The surface this antibody Fv covers on its target, an HMA domain-containing protein from Mycoplasmatota, is a patch of loops bordered by helices and strands.

Target sequence: MSTVYLRCKGIYPAGCVTAIEHVLYRQGITHFEYDVANKHAKVVFDENIVTVDQMLKKIREIGYDAEVAGLDEKDEW

Starting Fv: VH: QVQLQQSGAELVKPGASVKLSCKASGYDITEGIIQWVKQRPGQGLEWIGEIVPALDLTNYNQKFKGKATLTVDTSSSTAYMQLSSLTSEDSAVYYCANVGPGSIYWGQGTTLTVSS VL: DVVMTQTPLSLPVSLGDQASISCRSSQSVEDSNGDTYLHWYLQKPGQSPKLLIYKVSNRYSGVPDRFSGSGSGTDFTLKISRVEAEDLGVYFCSQVLELPVTFGGGTKLEIK

Predicted starting complex, target first:
């Protein structure tokens, strides 16, 4: 189980968090949680099921853009 | 070349409904977000809402909830907006637009006239 | 909703003049990363709007360098260094950080 933090970017960020949640659960992530204070999406996943590169590719394919905001759970806890 | 072709002008009576179309060509309609915008003379532009065709996910401006219904038929590469219970306040030019990660393309607009 | 206020409503110019259009938002449109989601559009007579400037100051593909955008916080400006006939029309600012997307009321650039 791994954790990545994603944030929306590009020229149109509105509605992105909701869309990301939908697409990432379809890719087989375990948990999605939006961190209002830090404006990041926390994504818990099994790297044998989906990779971060696959997440970012699919997000772009549906019309949004996102980037890795944080890589290490130690920085968040 | 990306193109959004909107349906022709409509003249309708108050109380009716109308369904406007926005046909995508030159790209896969599931590779973007289709937005709808209303323009009345002197009132500028109002965002009605959007549909994410890949997810069949909609977001509406609260002002247009109950007025507008957004749908998409990916097999025909066409997005639709239905406007219900029409009044003279609904007379406007309606645009669809496709928004991608670094691009925005607009249709040519459809003029709706609601008249007794 | 984020209210976008443009001034002036009408801007008469002579060709070759510099033009300046102001846009004010009712709240910040800057995200936590420092990106500001304020766009400018031009709608020429009889046409749909077209993107000119995204994220305050970035020219969209094919937009001449006589167009420049600036601003921060809630105050933004579009400048045209030498107005040409093809620049005439209505200019709109827009914020795309929060739903609903909102637009300024427009500024009509027209010949004196």
């Amino acid at each position: 189980m791994s954790t990545v933090y994603l944030r929306c970017k590009g020229i149109y960020p509105a509605g992105c968090v909701t869309a990301i949640e939908h697409v990432l659960y379809r890719q087989g992530i375990t948990h999605f949680e939006y961190d209002v204070a830090n404006k990041h999406a926390k994504v818990v996943f099994d790297e044998n099921i989906v990779t971060v590169d696959q997440m970012l590719k699919k997000i772009r394919e549906i019309g949004y853009d996102a980037e890795v905001a944080g890589l290490d759970e130690k920085d968040e806890w | 070349q990306v193109q959004l072709q909107q349906s022709g002008a409509e003249l309708v009576k108050p109380g009716a409904s109308v369904k406007l179309s926005c046909k995508a060509s030159g790209y896969d309609i599931t590779e973007g977000i289709i937005q709808w915008v209303k323009q009345r003379p002197g009132q500028g532009l109002e965002w009605i809402g959007e549909i994410v065709p890949a997810l069949d996910l909609t977001n509406y401006n609260q002002k247009f909830k109950g007025k507008a219904t957004l749908t998409v038929d990916t097999s025909s590469s066409t997005a639709y907006m239905q406007l219900s219970s029409l009044t003279s306040e609904d007379s406007a030019v309606y645009y669809c637009a496709n928004v991608g990660p670094g691009s925005i393309y607009w249709g040519q607009g459809t003029t709706l006239t609601v008249s007794s | 909703d984020v209210v976008m206020t443009q001034t002036p409503l009408s801007l008469p110019v002579s060709l070759g003049d510099q033009a300046s259009i102001s846009c004010r938002s009712s709240q910040s449109v800057e995200d936590s990363n420092g990106d500001t989601y304020l766009h400018w559009y031009l709608q020429k007579p009889g046409q749909s709007p077209k993107l000119l400037i995204y994220k305050v100051s970035n020219r969209y593909s094919g937009v001449p360098d006589r167009f420049s955008g600036s601003g921060s916080g809630t105050d933004f400006t579009l400048k045209i260094s030498r107005v040409e006939a093809e620049d005439l029309g209505v200019y709109f600012c827009s914020q795309v950080l929060e739903l609903p997307v909102t637009f300024g009321g427009g500024t009509k650039l027209e010949i004196k």

Binder residues are marked HC (heavy chain) or LC (light chain), and unmarked residues belong to the target. Numbering is sequential along each chain. Every structure and outcome here is computed, and none is confirmed by experiment. Each mutant is compared with the baseline, the best design so far.

## Mutant 1

In what direction, if any, does HC V99L + LC N33L + LC L97P move predicted binding? Sharply downward.

In the baseline, HC V99 rests against target Y12, LC N33 hydrogen-bonds to R7, and LC L97 grazes P13 and A14. Leucine cannot make a side-chain hydrogen bond, and proline may distort CDR-L3, but the mutant cannot be placed reliably on the target, so the cause stays open.

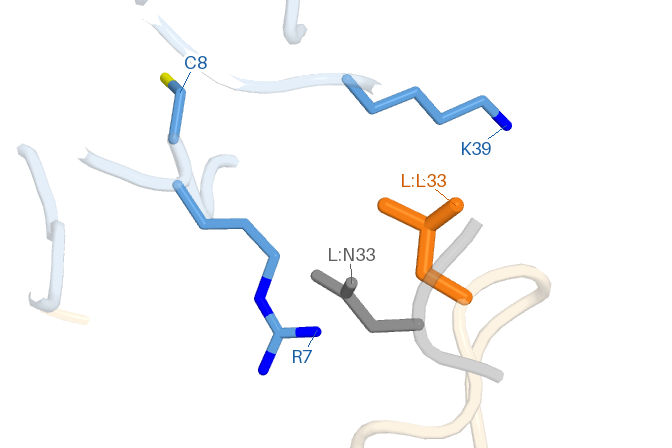
LC N33L is shown with the old side chain in gray, the new one in orange, and target R7, C8 and K39 in blue. The close-ups each come from a single predicted structure, whose polar contacts are dashed; only those that persist from model to model count as bonds in the text.

## Mutant 2

Is it true that HC G32S + HC L55F + LC Y54W would impair recognition? True, predicted recognition is impaired.

HC L55 lies against the helix carrying A19, H22, V23 and R26. With phenylalanine there, the A19 contact disappears, as do CDR-H2's backbone hydrogen bonds to R26, suggesting that the ring displaces the loop. LC W54 adds contact with G10, while HC S32 stays peripheral.

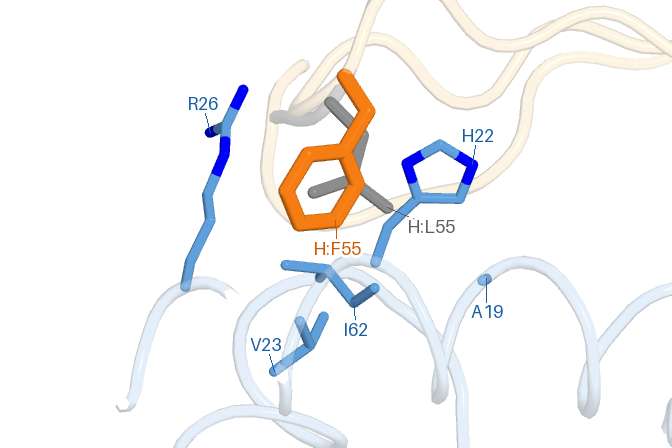
HC L55F is shown with target A19, H22, V23, R26 and I62.

## Mutant 3

If we make HC A54G + HC L55P, do we lose affinity? Yes, predicted affinity falls steeply.

Both original residues touch I62 and hydrogen-bond to R26 through their backbones. Flexible glycine beside rigid proline could reshape this turn, though no dependable model of the complex emerges to show it.

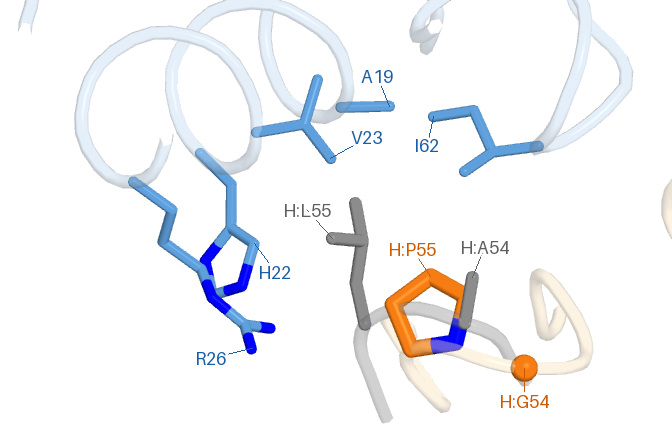
HC A54G + HC L55P is shown with target A19, H22, V23, R26 and I62.

## Mutant 4

What is the binding outcome of HC I33R + LC L99F? A predicted improvement, and this becomes the baseline.

HC I33 only leans on G63 and Y64. Arginine keeps those contacts and adds hydrogen bonds to Y64 and the backbone of Y12, A14 and G63, plausibly because its long side chain brings donors to exposed carbonyls. HC E50 switches its hydrogen bond from Y12 to Y64. LC F99 covers G15 as well as A14, so either substitution may contribute.

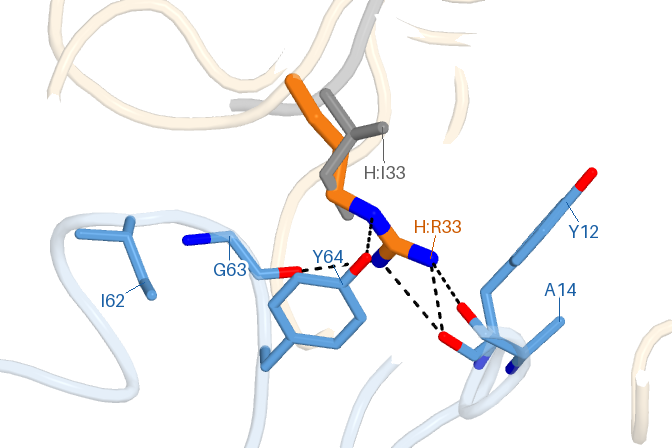
HC I33R is shown with target Y12, A14, G63 and Y64.

## Mutant 5

Is the effect of HC G102N + LC N33D on affinity positive, negative or null? About null in the prediction, so the baseline stays.

LC D33 trades a hydrogen bond to R7 for salt bridges with R7 and K9, while HC N102, like the glycine before it, only skims the target. The cost of stripping water from the charges may cancel their attraction.

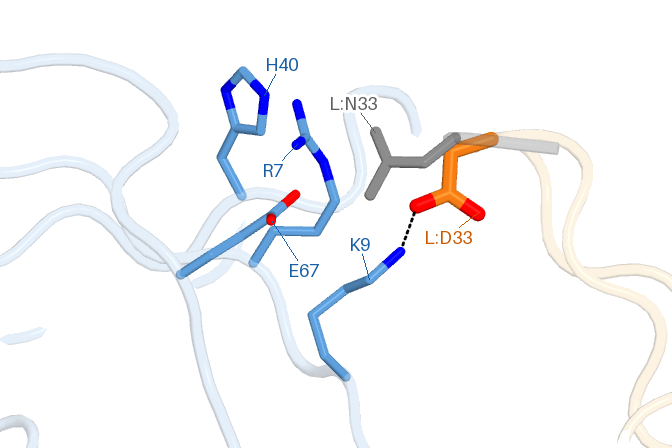
LC N33D is shown with target R7, K9, H40 and E67.

## Mutant 6

Does HC T30S + HC A54G + LC D31N make the binder stickier? No, it is predicted to be less sticky.

HC G54 loses alanine's backbone hydrogen bond to R26, perhaps because glycine loosens the turn. LC N31 gains a bond to the C8 backbone, apparently too little to compensate, and HC position 30 remains at the fringe near E61.

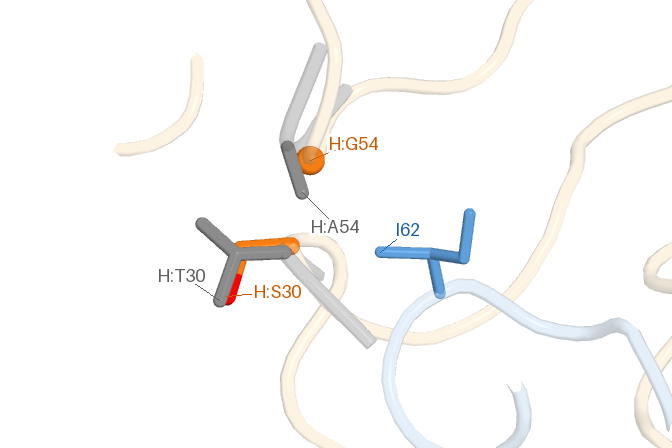
HC T30S + HC A54G is shown with target I62.

## Mutant 7

Which way, if any, does HC G102D + LC F99I move binding? Predicted binding stays about level, and the baseline is kept.

HC D102 gains a salt bridge with R60 but also approaches the negative D65, so attraction and repulsion may offset each other. LC I99 covers A14 and G15 as phenylalanine does.

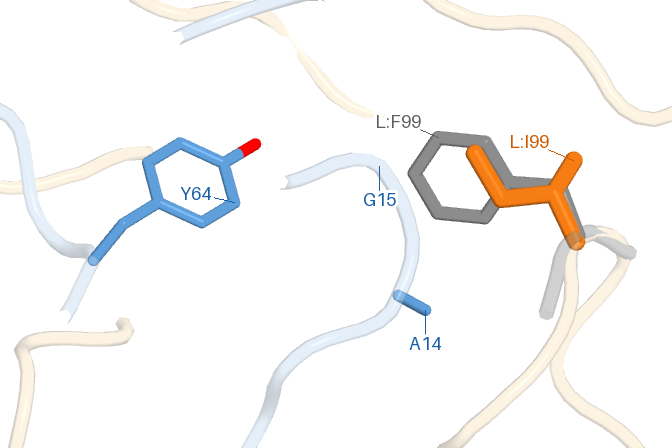
LC F99I is shown with target A14, G15 and Y64.

## Mutant 8

Would HC R33H + LC F99T impair recognition of the target? Yes, modelled recognition suffers.

Histidine keeps the hydrogen bond to the G63 backbone but loses those to Y12, A14 and Y64, probably for lack of reach. The smaller LC T99 also gives up G15, so both changes may cost something.

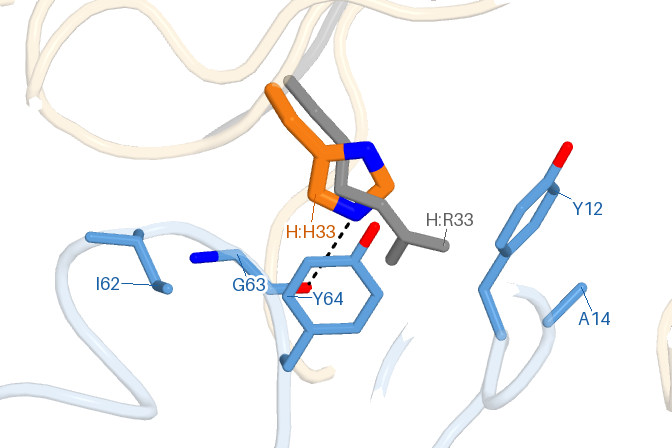
HC R33H is shown with target Y12, A14, G63 and Y64.

## Mutant 9

Do we lose affinity with LC Y37S + LC V96N? No, we gain predicted affinity, and both substitutions join the baseline.

LC N96 retains valine's contact with Y12 and its main-chain bond to A14, and its amide adds a hydrogen bond to the A14 backbone. LC S37 largely withdraws from P13. The added bond is a plausible source of the gain, though removing the bulky tyrosine could also help.

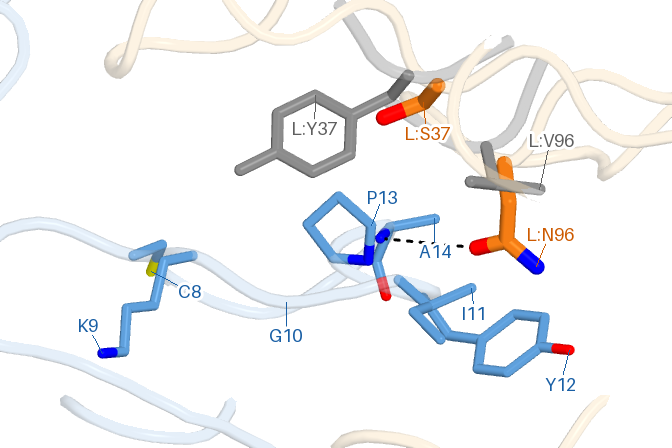
LC Y37S + LC V96N is shown with the target stretch from C8 to A14.

## Mutant 10

What happens to binding with HC R33T + LC N33D? A large predicted reduction.

HC T33 touches only Y64 and makes none of arginine's hydrogen bonds. LC D33 forms a salt bridge with R7 but sits near the like-charged E67. Since mutant 5 tolerates LC N33D, losing the arginine is the likelier cause.

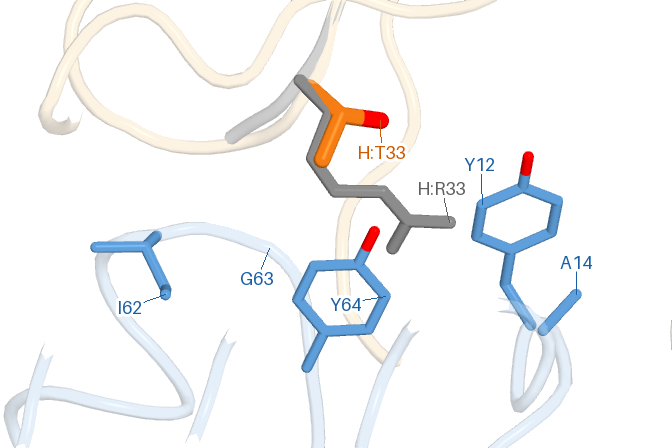
HC R33T is shown with target Y12, A14, G63 and Y64.

## Mutant 11

Is HC L57Y + HC V99E positive, negative or null for affinity? Strongly negative, by prediction.

In the baseline, HC L57 meets A19 and H22, and HC V99 meets Y12. The mutant yields no trustworthy bound structure. Burying a charge beside Y12 may be costly, and tyrosine may crowd the helix.

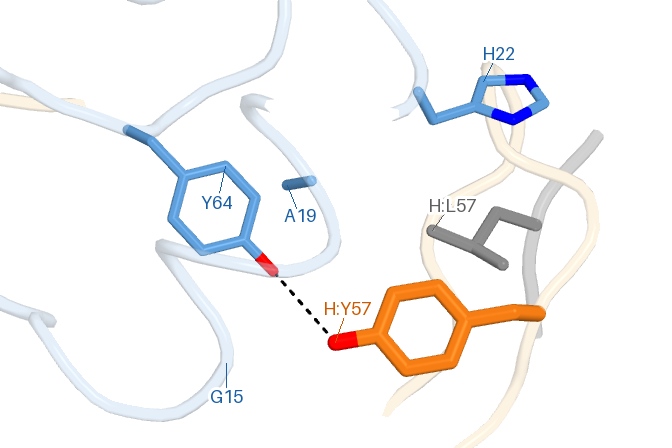
HC L57Y is shown with target G15, A19, H22 and Y64.

## Mutant 12

Is the binder stickier with HC P101L + HC G102M + LC F99I? No, it is modelled as less sticky.

HC L101 keeps D65 but exchanges proline's contact with G63 for R60 and Y64, while HC M102 settles against I11. LC I99 still covers A14 and G15 and is tolerated in mutant 7. That points toward CDR-H3, whose shape may depend on the proline.

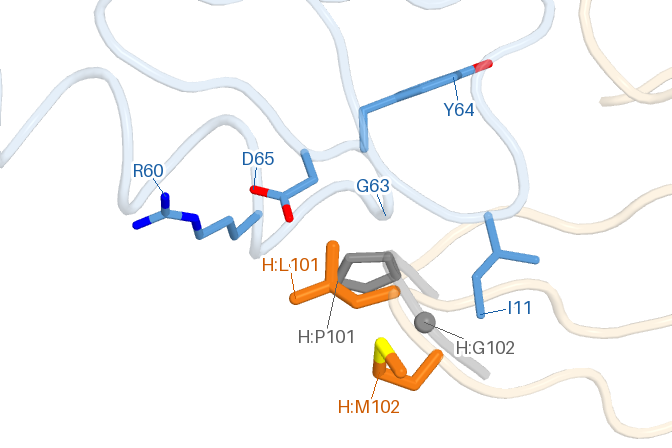
HC P101L + HC G102M is shown with target I11, R60, G63, Y64 and D65.

## Mutant 13

In what direction, if any, does HC L55I + LC N96S shift predicted binding? Downward.

LC S96 loses asparagine's side-chain bond to the A14 backbone and bonds to the I11 backbone instead. HC I55 keeps leucine's contacts and adds H22. A14 may be the better partner, or isoleucine's branching may strain the turn, but the contacts do not settle it.

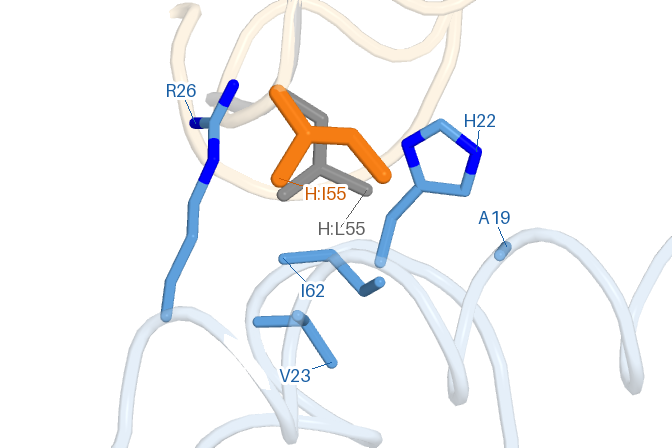
HC L55I is shown with target A19, H22, V23, R26 and I62.

## Mutant 14

Is it true that HC R33I + HC G100S impairs recognition? True, predicted recognition is badly impaired.

Isoleucine touches Y12, G63 and Y64 but cannot replace arginine's hydrogen bonds. The bonds from HC G32 to E61 and from the LC N96 side chain to A14 also vanish. HC S100 makes little contact, though it could alter its loop.

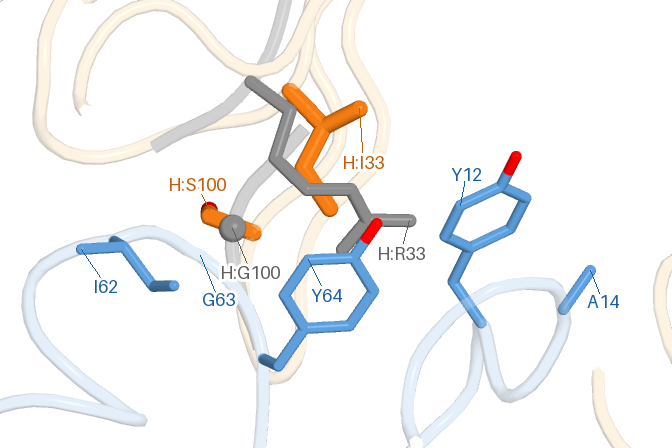
HC R33I + HC G100S is shown with target Y12, A14, G63 and Y64.

## Mutant 15

If we make HC G32S + LC E98F, does affinity drop? Yes, computed affinity falls.

HC S32 loses glycine's main-chain hydrogen bond to E61, perhaps because a side chain hinders the close approach. LC position 98 hardly reaches A14 as either residue, but nearby LC N96 loses its side-chain bond there.

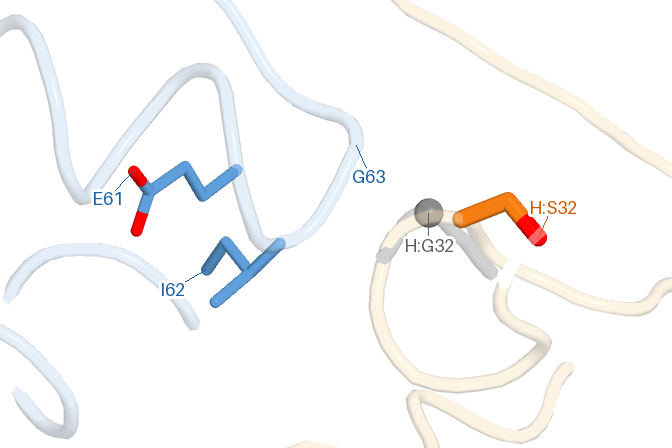
HC G32S is shown with target E61, I62 and G63.

## Mutant 16

What is the binding outcome of HC L57I + LC F99L? A predicted reduction.

HC I57 keeps H22 but lets go of A19, while LC L99 still touches A14 and G15. Slightly poorer shape matching may be responsible, though such a small change in contacts explains little.

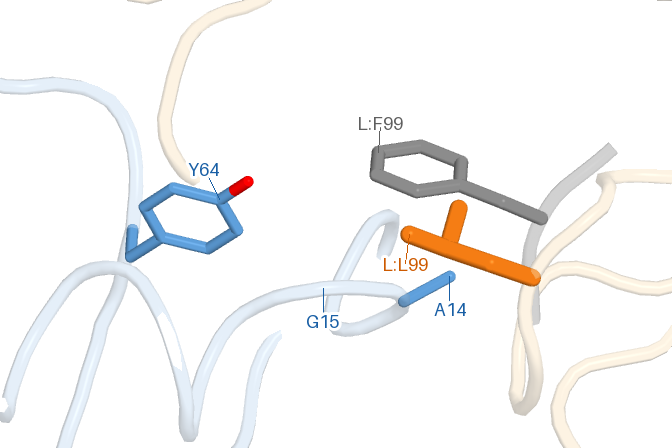
LC F99L is shown with target A14, G15 and Y64.

## Mutant 17

Is the effect of HC R33I + LC S32Y + LC H39I positive, negative or null? Predicted affinity takes a large negative turn.

Each substitution removes hydrogen bonding: from HC R33 to Y12, G63 and Y64, from LC S32 to the C8 backbone, and from LC H39 to the I11 backbone. The nonpolar contact that remains appears to be a poor substitute.

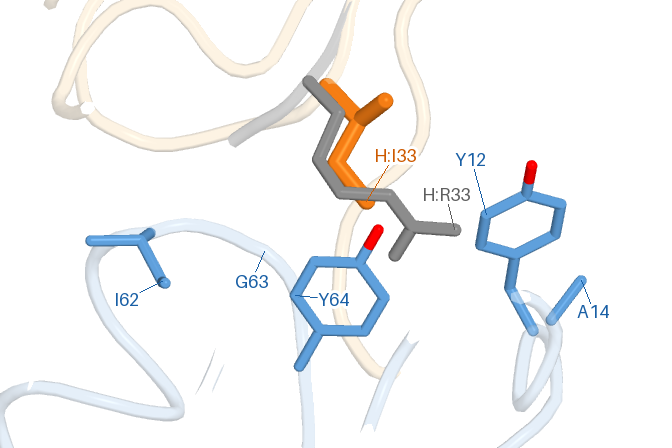
HC R33I is shown with target Y12, A14, G63 and Y64.

## Mutant 18

Does HC V52I + HC G102N + HC S103T make the binder stickier? Yes, it is predicted to be stickier, and it becomes the baseline.

The larger HC I52 rests against I62, which valine scarcely reaches. HC N102 hydrogen-bonds to the I11 backbone, HC P101 gains a main-chain bond to Y12, and HC T103 stays marginal. HC G102N makes no such bond in mutant 5, so any benefit from it probably depends on its surroundings.

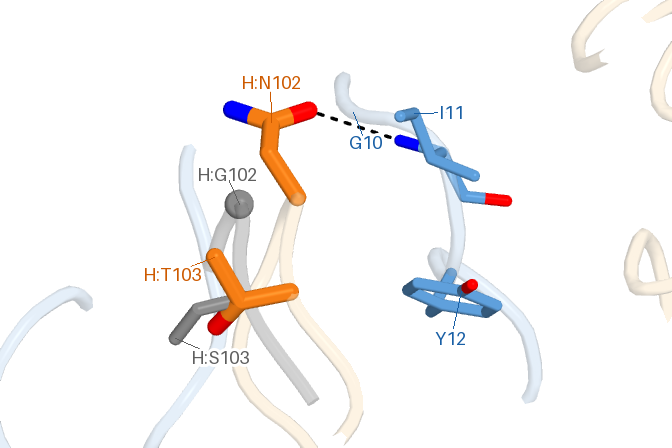
HC G102N + HC S103T is shown with target G10, I11 and Y12.

## The resulting design

Mutant 18 is the best overall, with a confidently modelled interface and predicted binding far better than the start. It carries HC I33R + HC V52I + HC G102N + HC S103T and LC Y37S + LC V96N + LC L99F.

Final Fv: VH: QVQLQQSGAELVKPGASVKLSCKASGYDITEGRIQWVKQRPGQGLEWIGEIIPALDLTNYNQKFKGKATLTVDTSSSTAYMQLSSLTSEDSAVYYCANVGPNTIYWGQGTTLTVSS VL: DVVMTQTPLSLPVSLGDQASISCRSSQSVEDSNGDTSLHWYLQKPGQSPKLLIYKVSNRYSGVPDRFSGSGSGTDFTLKISRVEAEDLGVYFCSQNLEFPVTFGGGTKLEIK

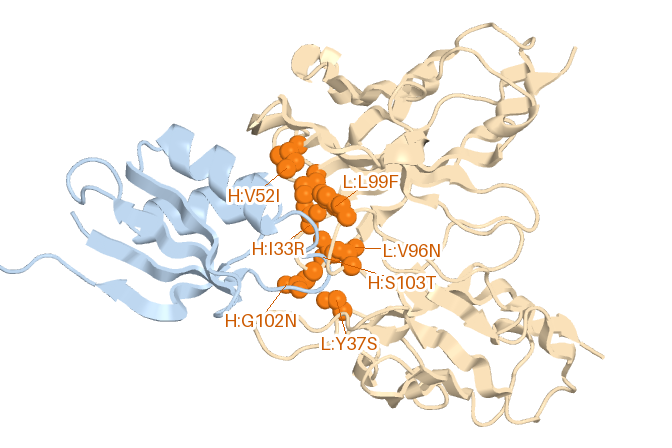
The whole complex shows the target in pale blue, the binder in pale orange, and side chains changed from the start as orange spheres.

## What this target wants

The predictions favor hydrogen bonds to the target's exposed backbone, from I11 to A14 and at G63. No substitution is tested alone, so each assignment is an inference. The best supported is a long donor, arginine, at HC 33, since every mutant replacing it fares worse. Asparagine at LC 96, histidine at LC 39 and, in a suitable setting, asparagine at HC 102 extend that network.

Around it, the predictions favor closely fitted nonpolar side chains: HC I52 on I62, HC L55 and HC L57 along the helix, HC V99 against Y12, and phenylalanine or isoleucine at LC 99 over A14 and G15.

They argue against shortening HC R33, adding bulk or charge at HC 99, swapping the CDR-H2 leucines, and disturbing the likely loop-shaping residues HC G32, HC A54 and HC P101. Mutants that add salt bridges to R7, K9 or R60 bring no predicted gain.